# Designing an antibody Fv against a Haladaptatus DUF7344 protein

The site on this DUF7344 domain-containing protein from Haladaptatus posed a problem of mixed chemistry. Its largely helical surface set basic and acidic side chains close together, with small nonpolar patches between them. A binder covering such groups had to compensate for the water it displaced without bringing like charges together.

Target sequence: MNDSEKRLDNIETVRNHPEEAYEPTLSSETIARVLKNQRRETICRVLANGSNVTTLDELVDTLVELEANATEAEIEPDRESLSIQLHHVHLPLLEDIGLIAYENRCGTVRYWGHSKIEKHLD

Starting Fv: VH: QVQLVQSGAEVKKPGSSVKVSCKASGGTFRNYFYHWVRQAPGQGLEWMGEIFLKADYEDYNQRFKGRVTITADESTSTAYMELSSLRSEDTAVYYCARQLDPYLDDVLGIWGQGTLVTVSS VL: DIVMTQTPLSLSVTPGQPASISCRSSQSLVESNGLMFLHWYLQKPGQSPQLLIYEESNRASGVPDRFSGSGSGTDFTLKISRVEAEDVGVYYCMQSSLSSHTFGQGTKLEIK

Backbone model:
């Protein structure tokens, strides 16, 4: 049995009706993948605590400020590098598992959320 | 400076179990992935599994099929690896390793000194 | 599991000469979200492995700039522009995909 082929798309349908939306099942592996990178955890925290819609640029500005003030930060974050990483790595990963919708062309980020992720965001 | 200090060498009989410890100094223990990697004599590196306390998560290399249990004790900043039903081919050096940086995915940046486990009749 | 294949398995180099080690994965290590999952380690004789290159091309702290990593998709290369005596040991590539991690077989570097 090959269990390395866990599907990232535990989400079967697009959430079109938020108040009636089915919350997809996320495996413990998927949850750990989100949280293993502090940047992804911070992205989720920012999205969960703010408006459900934002832009890549606004998110990057917020993260630059937050990472610059982190207790373990010794090097000031590079805004351009952070923008590249969010665009190419982090936002696509979060979209693939259904936590966000990311419109590459306009840079719009819509947050759907998930209760199992949010319980770890204290 | 972060260090991972492992328990000492062990000699075991086939069919028994071994539990190796890995004590971390420095950093917030629950914020990092801890990994176990072994190396049989003259052989390469083999990943065994990982643990991440922040998400209550552990995962294992399927090759060990239920013989490996990885646990951790946050209060002592110590990770453990237990390998059961030992065979002679389990003779190896067992390493623990920690995630280098919480802003990087799965980079094994900090390594323990290794623990030799010898399985012989 | 993703299989990582290193070539050559053994390499004997005259000091000052370049060396190149290849690592090939059985599946693409580029997810739709980019390249972040290939790393290189060096195990010097009698020592624990140590991080050399992370995320394909970034040198770990203290690693000389004569070491460089490159690659794409399934094919990755570690280069040493001028081999020195302290570079002897076994070099491993490692993939760190979603739920599993695998090392290549290792490439033993010796000085001629």
């Amino acid at each position: 049995m090959n269990d390395s082929e866990k599907r990232l798309d535990n989400i079967e349908t697009v959430r079109n009706h938020p108040e009636e939306a089915y919350e997809p099942t996320l495996s413990s592996e998927t949850i750990a993948r989100v949280l293993k990178n502090q940047r992804r955890e911070t992205i989720c925290r920012v999205l969960a605590n703010g408006s459900n819609v934002t832009t890549l640029d606004e998110l990057v500005d917020t993260l630059v400020e937050l990472e610059a003030n982190a207790t373990e930060a010794e090097i000031e974050p590079d805004r351009e590098s952070l923008s590249i990483q969010l665009h190419h790595v982090h936002l696509p990963l979060l979209e693939d598992i259904g936590l966000i919708a990311y419109e590459n062309r306009c840079g719009t980020v819509r947050y759907w959320g998930h209760s199992k992720i949010e319980k770890h965001l204290d | 400076q972060v260090q991972l200090v492992q328990s000492g060498a062990e000699v075991k009989k086939p069919g028994s179990s071994v539990k190796v410890s890995c004590k971390a100094s420095g950093g917030t223990f629950r914020n990092y992935f801890y990994h176990w990697v072994r190396q049989a004599p003259g052989q390469g590196l083999e990943w065994m599994g990982e643990i991440f306390l922040k998400a209550d998560y552990e995962d294992y290399n399927q090759r060990f099929k239920g013989r490996v249990t990885i646990t951790a004790d946050e209060s002592t900043s110590t990770a453990y690896m237990e390998l059961s039903s030992l065979r002679s081919e389990d003779t190896a050096v067992y390493y623990c390793a920690r995630q280098l940086d919480p802003y990087l995915d799965d980079v094994l940046g900090i390594w323990g000194q290794g623990t030799l486990v010898t399985v012989s009749s | 599991d993703i299989v990582m294949t290193q070539t050559p398995l053994s390499l004997s180099v005259t000091p000052g000469q370049p060396a190149s080690i290849s690592c090939r994965s059985s599946q693409s290590l580029v997810e739709s979200n980019g390249l972040m999952f290939l790393h290189w380690y060096l195990q010097k004789p009698g020592q624990s492995p140590q991080l050399l290159i992370y995320e394909e091309s970034n040198r770990a702290s203290g690693v000389p700039d004569r070491f460089s990593g490159s690659g794409s998709g399934t094919d990755f290369t570690l280069k040493i522009s001028r081999v020195e005596a302290e570079d002897v040991g076994v070099y491993y590539c490692m993939q760190s995909s979603l739920s599993s991690h695998t090392f290549g077989q290792g490439t033993k570097l010796e000085i001629k």

Nothing was measured in a laboratory: the structures were predicted, and each effect was judged from the computed interface. Binder residues are marked HC for the heavy chain or LC for the light chain, and unmarked residues belong to the target. Numbering is sequential along each chain and follows no antibody scheme. Each mutant was compared with the working design, the best one up to that point.

## CDR-H2 and CDR-L1 along the Ser28 to Arg33 stretch

The way I read the prediction, HC Y57D was a large loss for binding. HC Tyr57 had lain against Ser28, Glu29 and Ala32, whereas the mutant could not be placed reliably on the target. Aspartate probably covered too little of this helix and brought a negative charge near Glu29. The tyrosine stayed.

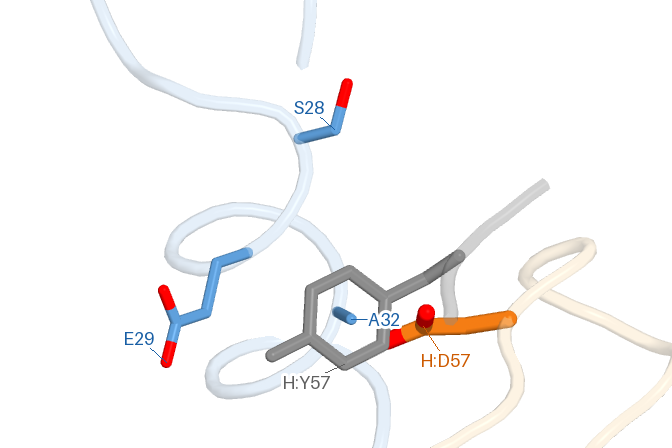
HC Y57D beside Ser28, Glu29 and Ala32, with the old side chain gray, the new one orange and target residues blue. Here and below, any dashes link polar atoms that lie close in one sampled model; only those that persist from model to model count as bonds in the text.

When LC E31D was introduced into the working design, predicted binding held steady. LC Glu31 had formed a salt bridge with Arg33, while the shorter aspartate found no lasting partner, and LC Asn33 lost contact with Val89. Neither interaction appeared essential, and the replacement was not kept.

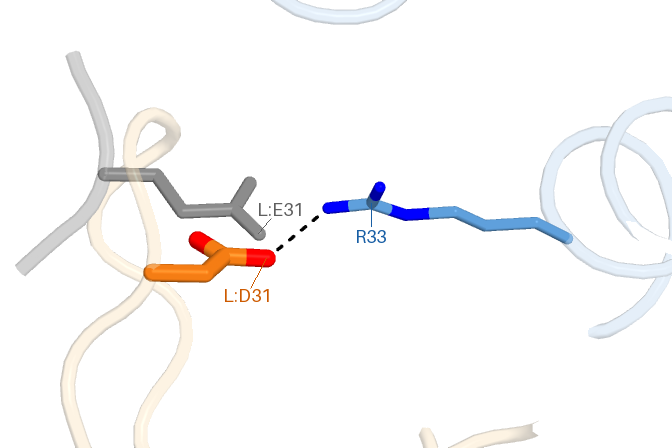
LC E31D with target Arg33.

## The heavy chain around Lys36

The predicted consequence of HC D106N with LC E31D was weakened binding. HC Asn106 still touched Lys36 and hydrogen-bonded to it, but the salt bridge made by HC Asp106 was gone. LC Asp31 retained the bridge to Arg33 this time, and LC Asn33 shifted from Val89 to Leu93. Since LC E31D alone had been neutral, the lost charge at HC 106 was the likely cause. Both were discarded.

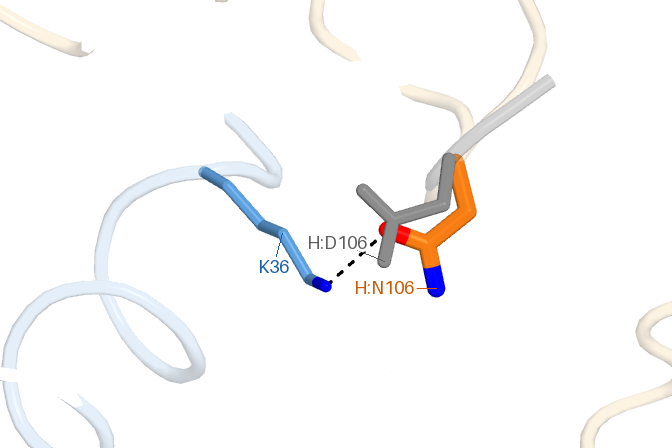
HC D106N with target Lys36.

Given HC F33W, the mutant was expected to roughly equal the working design in binding. HC Phe33 in CDR-H1 had rested on Lys36. Tryptophan did too, while reaching Ala32 and hydrogen-bonding to the Lys36 backbone. LC Leu35 picked up Leu93 as LC Asn33 left Val89. The added contacts brought no clear advantage, and the tryptophan was not adopted.

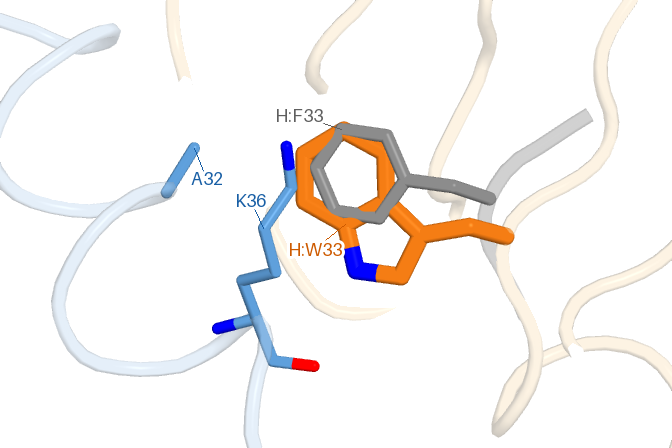
HC F33W with target Ala32 and Lys36.

As I saw it, HC F33V was a predicted gain for binding. Valine kept the contact with Lys36, which acquired a salt bridge to HC Glu50. HC Asp105 stopped leaning on that lysine, and LC Asn33 on Val89. The smaller side chain may have let the charges meet in a way that neither aromatic ring allowed. This mutant became the working design.

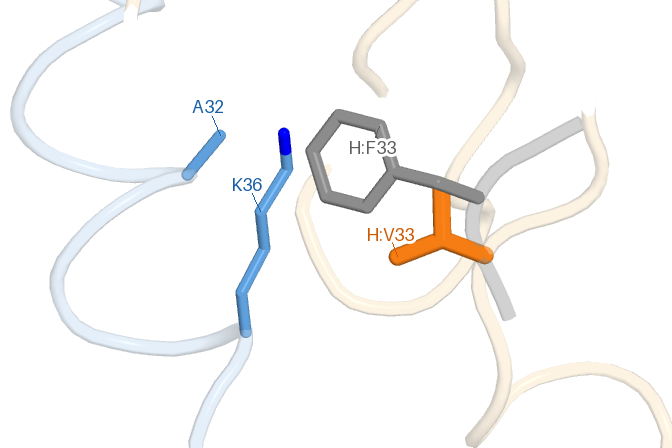
HC F33V with target Ala32 and Lys36.

## The heavy-chain tyrosines

When HC Y57R and HC Y103A were introduced together, modelled binding stayed about level. HC Arg57 covered the same three residues as the tyrosine and hydrogen-bonded to Ser28, its long side chain plausibly supplying the surface that aspartate had lacked. HC Ala103 kept a backbone hydrogen bond to Asn37 and contact with Arg39, but gave up Gln38, Glu67 and Ala73. HC Pro102 settled against Gln38. Neither replacement was carried forward.

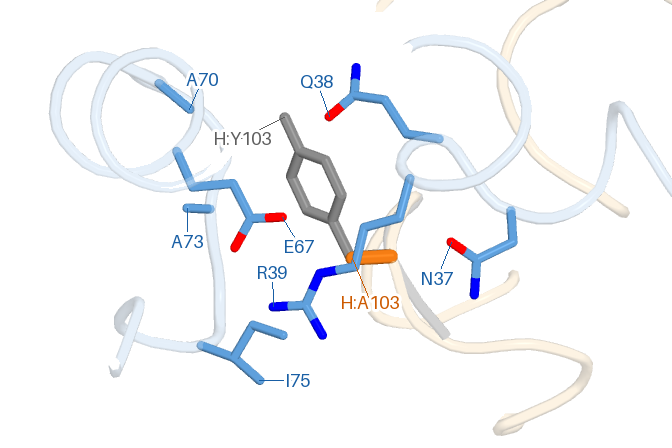
HC Y103A with target residues including Asn37, Gln38, Arg39, Glu67 and Ala73.

## CDR-L1 near Val89

The computed consequence of LC L35W was preserved binding. LC Leu35 had touched only Val89, whereas tryptophan spread across Arg33, Val89 and Leu93, and HC Pro102 again met Gln38. The contacts did not explain why the broader coverage earned nothing. Leucine remained.

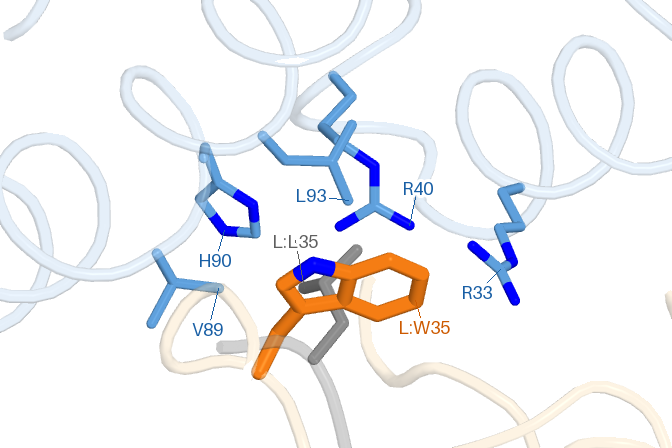
LC L35W with target Arg33, Arg40, Val89, His90 and Leu93.

Given LC F37Y, the mutant was expected to bind about as well as the working design. Neither ring made persistent contact with the target, so the added hydroxyl presumably had no partner there. The working design was unchanged.

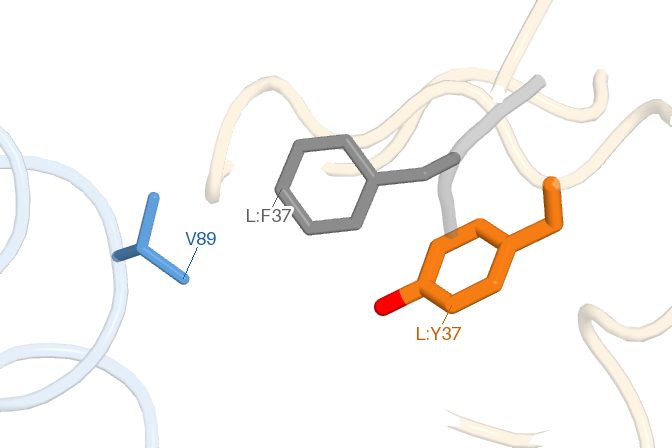
LC F37Y with target Val89.

## Contacts around Asn37, Arg40 and Val89

To my eye, HC T28N with HC D105W was a large loss for predicted binding. HC Thr28 had hydrogen-bonded to Glu72, while HC Asp105 had made a hydrogen bond to Asn37 and a salt bridge with Arg40. No dependable arrangement emerged for the mutant complex. A bulky, uncharged ring in place of that aspartate was a plausible cause, although neither replacement was tested alone. Both were dropped.

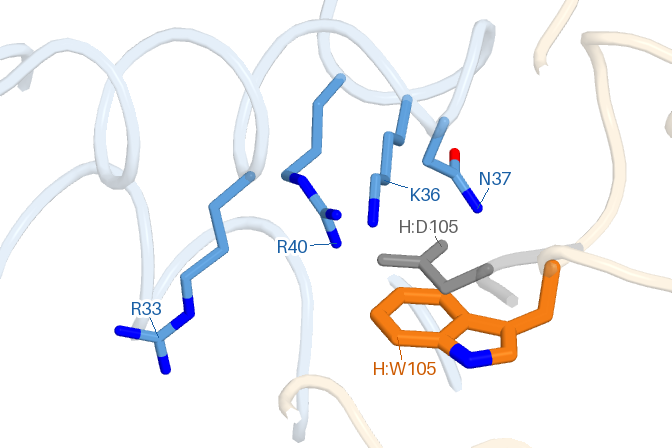
HC D105W with target Arg33, Lys36, Asn37 and Arg40.

When LC L35Q entered the working design, predicted binding hardly moved. Glutamine lay against Val89 as leucine had. Nearby, LC Glu31 gained a salt bridge with Arg33, LC Ser32 a hydrogen bond to Asp96, and LC Asn33 one to the Val89 backbone. These polar contacts may only have repaid the cost of displacing water, and the mutant was set aside.

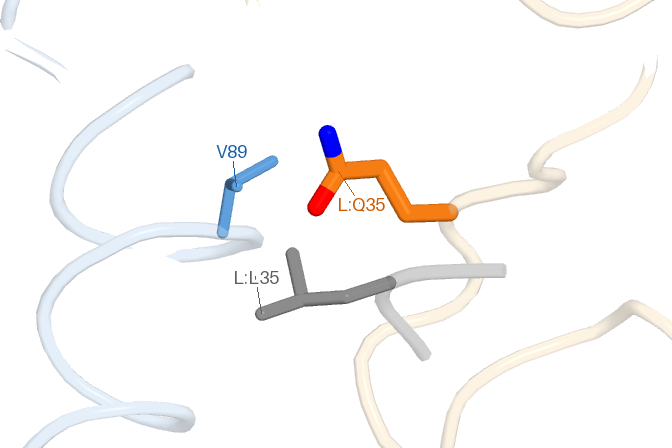
LC L35Q with target Val89, the old binder laid onto the new pose.

The modelled consequence of HC Q99Y with HC D105Y was greatly weakened binding. HC Gln99 had hydrogen-bonded to the Lys36 backbone, but its replacement only grazed that residue. HC Tyr105 merely brushed Asn37 and lacked the bridge to Arg40. HC Asp106 also lost its bridge to Lys36, and HC Lys54 came near the like charge of Arg45.

New contacts from HC Phe52 to Ala32 and HC Pro102 to Gln38 did not compensate, and the pair was rejected. Blame could not be divided, but both mutants with an aromatic residue at HC 105 had fared badly, suggesting that this polar network tolerated bulk poorly.

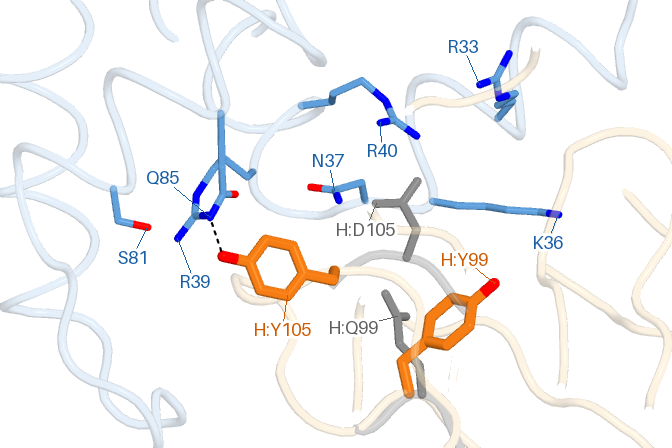
HC D105Y and HC Q99Y with target residues including Lys36, Asn37, Arg39 and Arg40.

Given LC L35Q and LC L98Q, the mutant was expected to match the working design in binding. LC Gln35 again met Val89, and the neighboring hydrogen bonds to Asp96 and the Val89 backbone reappeared. In CDR-L3, LC Leu98 had rested on Arg33, whereas glutamine only skimmed Glu29. As LC L35Q alone had also been neutral, the contact made by LC Leu98 seemed dispensable. Neither replacement was kept.

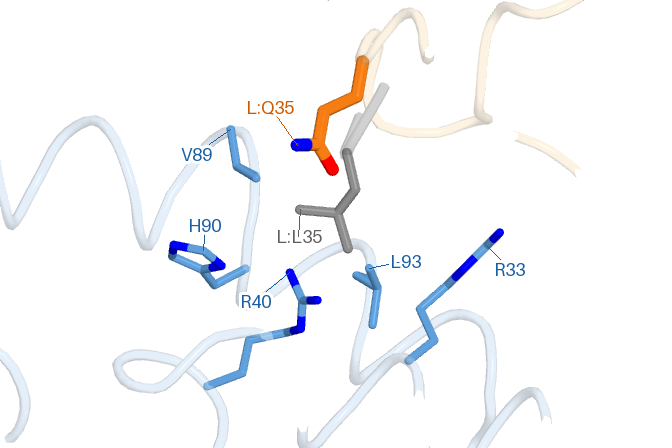
LC L35Q with target Arg33, Arg40, Val89, His90 and Leu93.

## The flanks at Arg39 and Asp96

In my reading, HC Y103N with LC N33Y was a gain for predicted binding. HC Asn103 gave up Gln38, Glu67 and Ala73 but kept the backbone bond to Asn37 and the contact with Arg39. It added a hydrogen bond to the Arg39 backbone, which alanine had not made, while HC Pro102 closed onto Gln38.

LC Asn33 had scarcely reached Val89 and Asp96, whereas tyrosine lay across Arg33, Leu93 and Asp96 and hydrogen-bonded to the last. Either replacement, or both, could have produced the gain. The pair joined HC F33V in the working design.

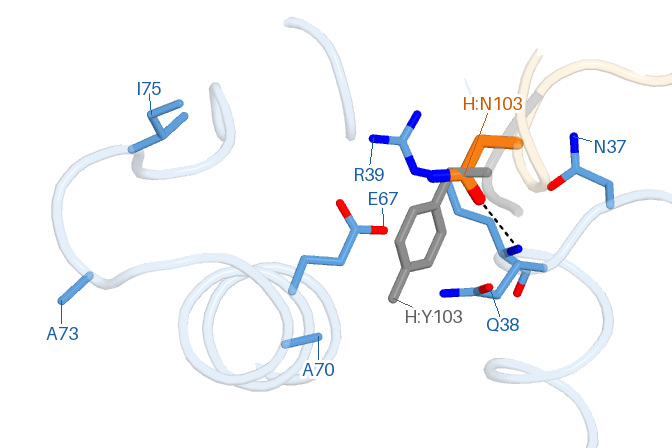
HC Y103N with target residues including Asn37, Gln38, Arg39, Glu67 and Ala73.

When LC L35R was added, computed binding held steady. LC Leu35 no longer had a stable target contact in this background, and arginine found none either, which probably explained the indifference. Elsewhere, HC Asp59 gained a salt bridge with Lys6 and LC Tyr33 slipped off Arg33. The arginine was not retained.

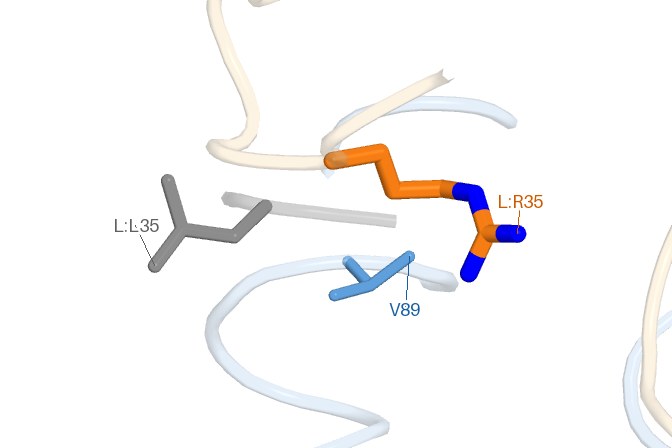
LC L35R with target Val89.

The predicted consequence of LC S32K was preserved binding. Serine had made only glancing contact with His88, Pro92 and Asp96. Lysine lay against Asp96 and formed a salt bridge with it, while LC Tyr33 again left Arg33. These changes may have offset each other, or the bridge may have been too exposed to matter. Serine stayed.

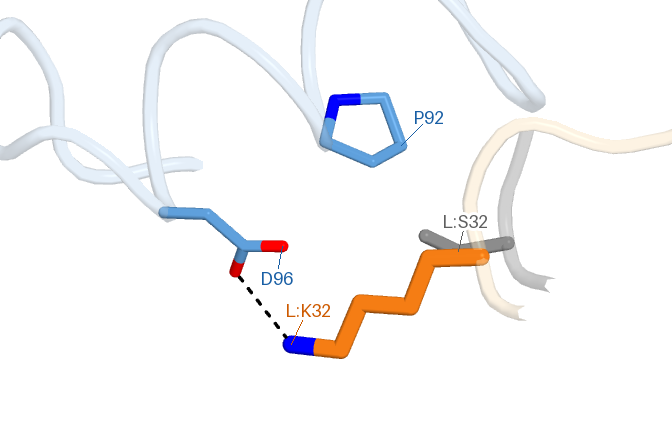
LC S32K with target Pro92 and Asp96.

Given LC Y33I and LC L98K, the mutant was expected to bind on a par with the working design. LC Ile33 lost the tyrosine's contacts with Arg33, Leu93 and Asp96 and only brushed His88. LC Lys98 traded the leucine's contact with Arg33 for a faint one with Glu29, and HC Asp56 gained contact with His120. This tolerance hinted that HC Asn103 had mattered more in the earlier gain, without proving it. The pair was not adopted.

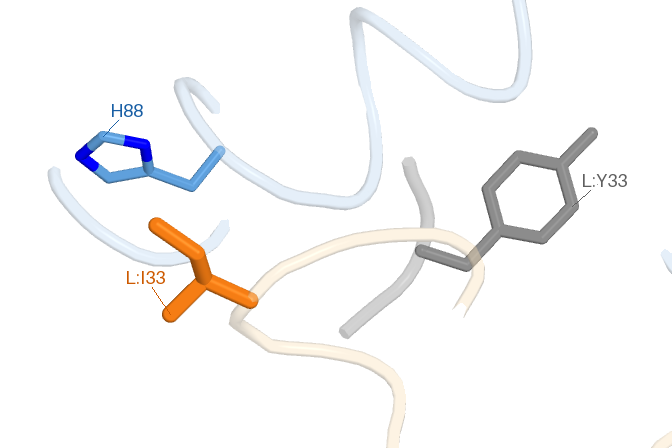
LC Y33I with target His88, the old binder laid onto the new pose.

## The whole interface

The best design overall carried HC F33V, HC Y103N and LC N33Y. It was predicted to bind far better than the starting Fv, and its interface was modelled with confidence.

Final Fv: VH: QVQLVQSGAEVKKPGSSVKVSCKASGGTFRNYVYHWVRQAPGQGLEWMGEIFLKADYEDYNQRFKGRVTITADESTSTAYMELSSLRSEDTAVYYCARQLDPNLDDVLGIWGQGTLVTVSS VL: DIVMTQTPLSLSVTPGQPASISCRSSQSLVESYGLMFLHWYLQKPGQSPQLLIYEESNRASGVPDRFSGSGSGTDFTLKISRVEAEDVGVYYCMQSSLSSHTFGQGTKLEIK

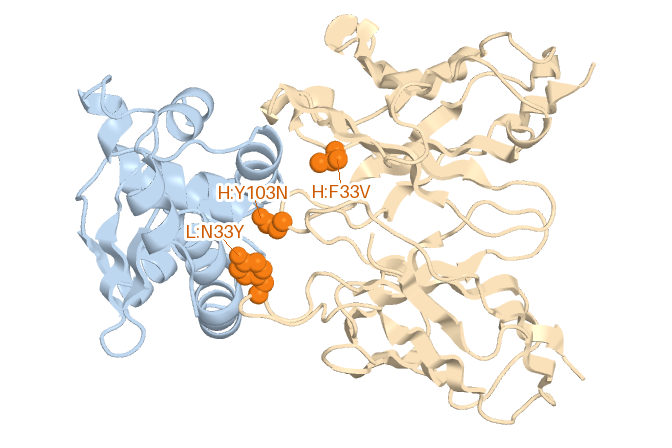
The final complex, with the target pale blue, the binder pale orange and the side chains changed from the start as orange spheres.

The predictions favored a heavy chain that met the target's Lys36 to Arg40 stretch with acidic and compact polar side chains. HC Glu50 and HC Asp106 paired with Lys36, and HC Asp105 with Arg40, while HC Gln99, HC Pro102 and HC Asn103 hydrogen-bonded to the target backbone. At HC 33, a small nonpolar valine was preferred to either ring tried. Around this core, HC Phe52 covered Leu35 and Lys36, and HC Lys54 paired with Glu41, though neither was varied. HC 57 appeared to need a side chain large enough to span Ser28, Glu29 and Ala32, such as tyrosine or arginine.

The light chain was more permissive. LC Tyr33 belonged to a favored pair but seemed replaceable, and extra contacts from LC 32 or LC 35 brought no predicted benefit. The predictions argued against aspartate at HC 57 and against neutralizing HC Asp106. On the evidence of paired replacements only, they also disfavored bulky aromatics in the polar network around HC 99 and HC 105.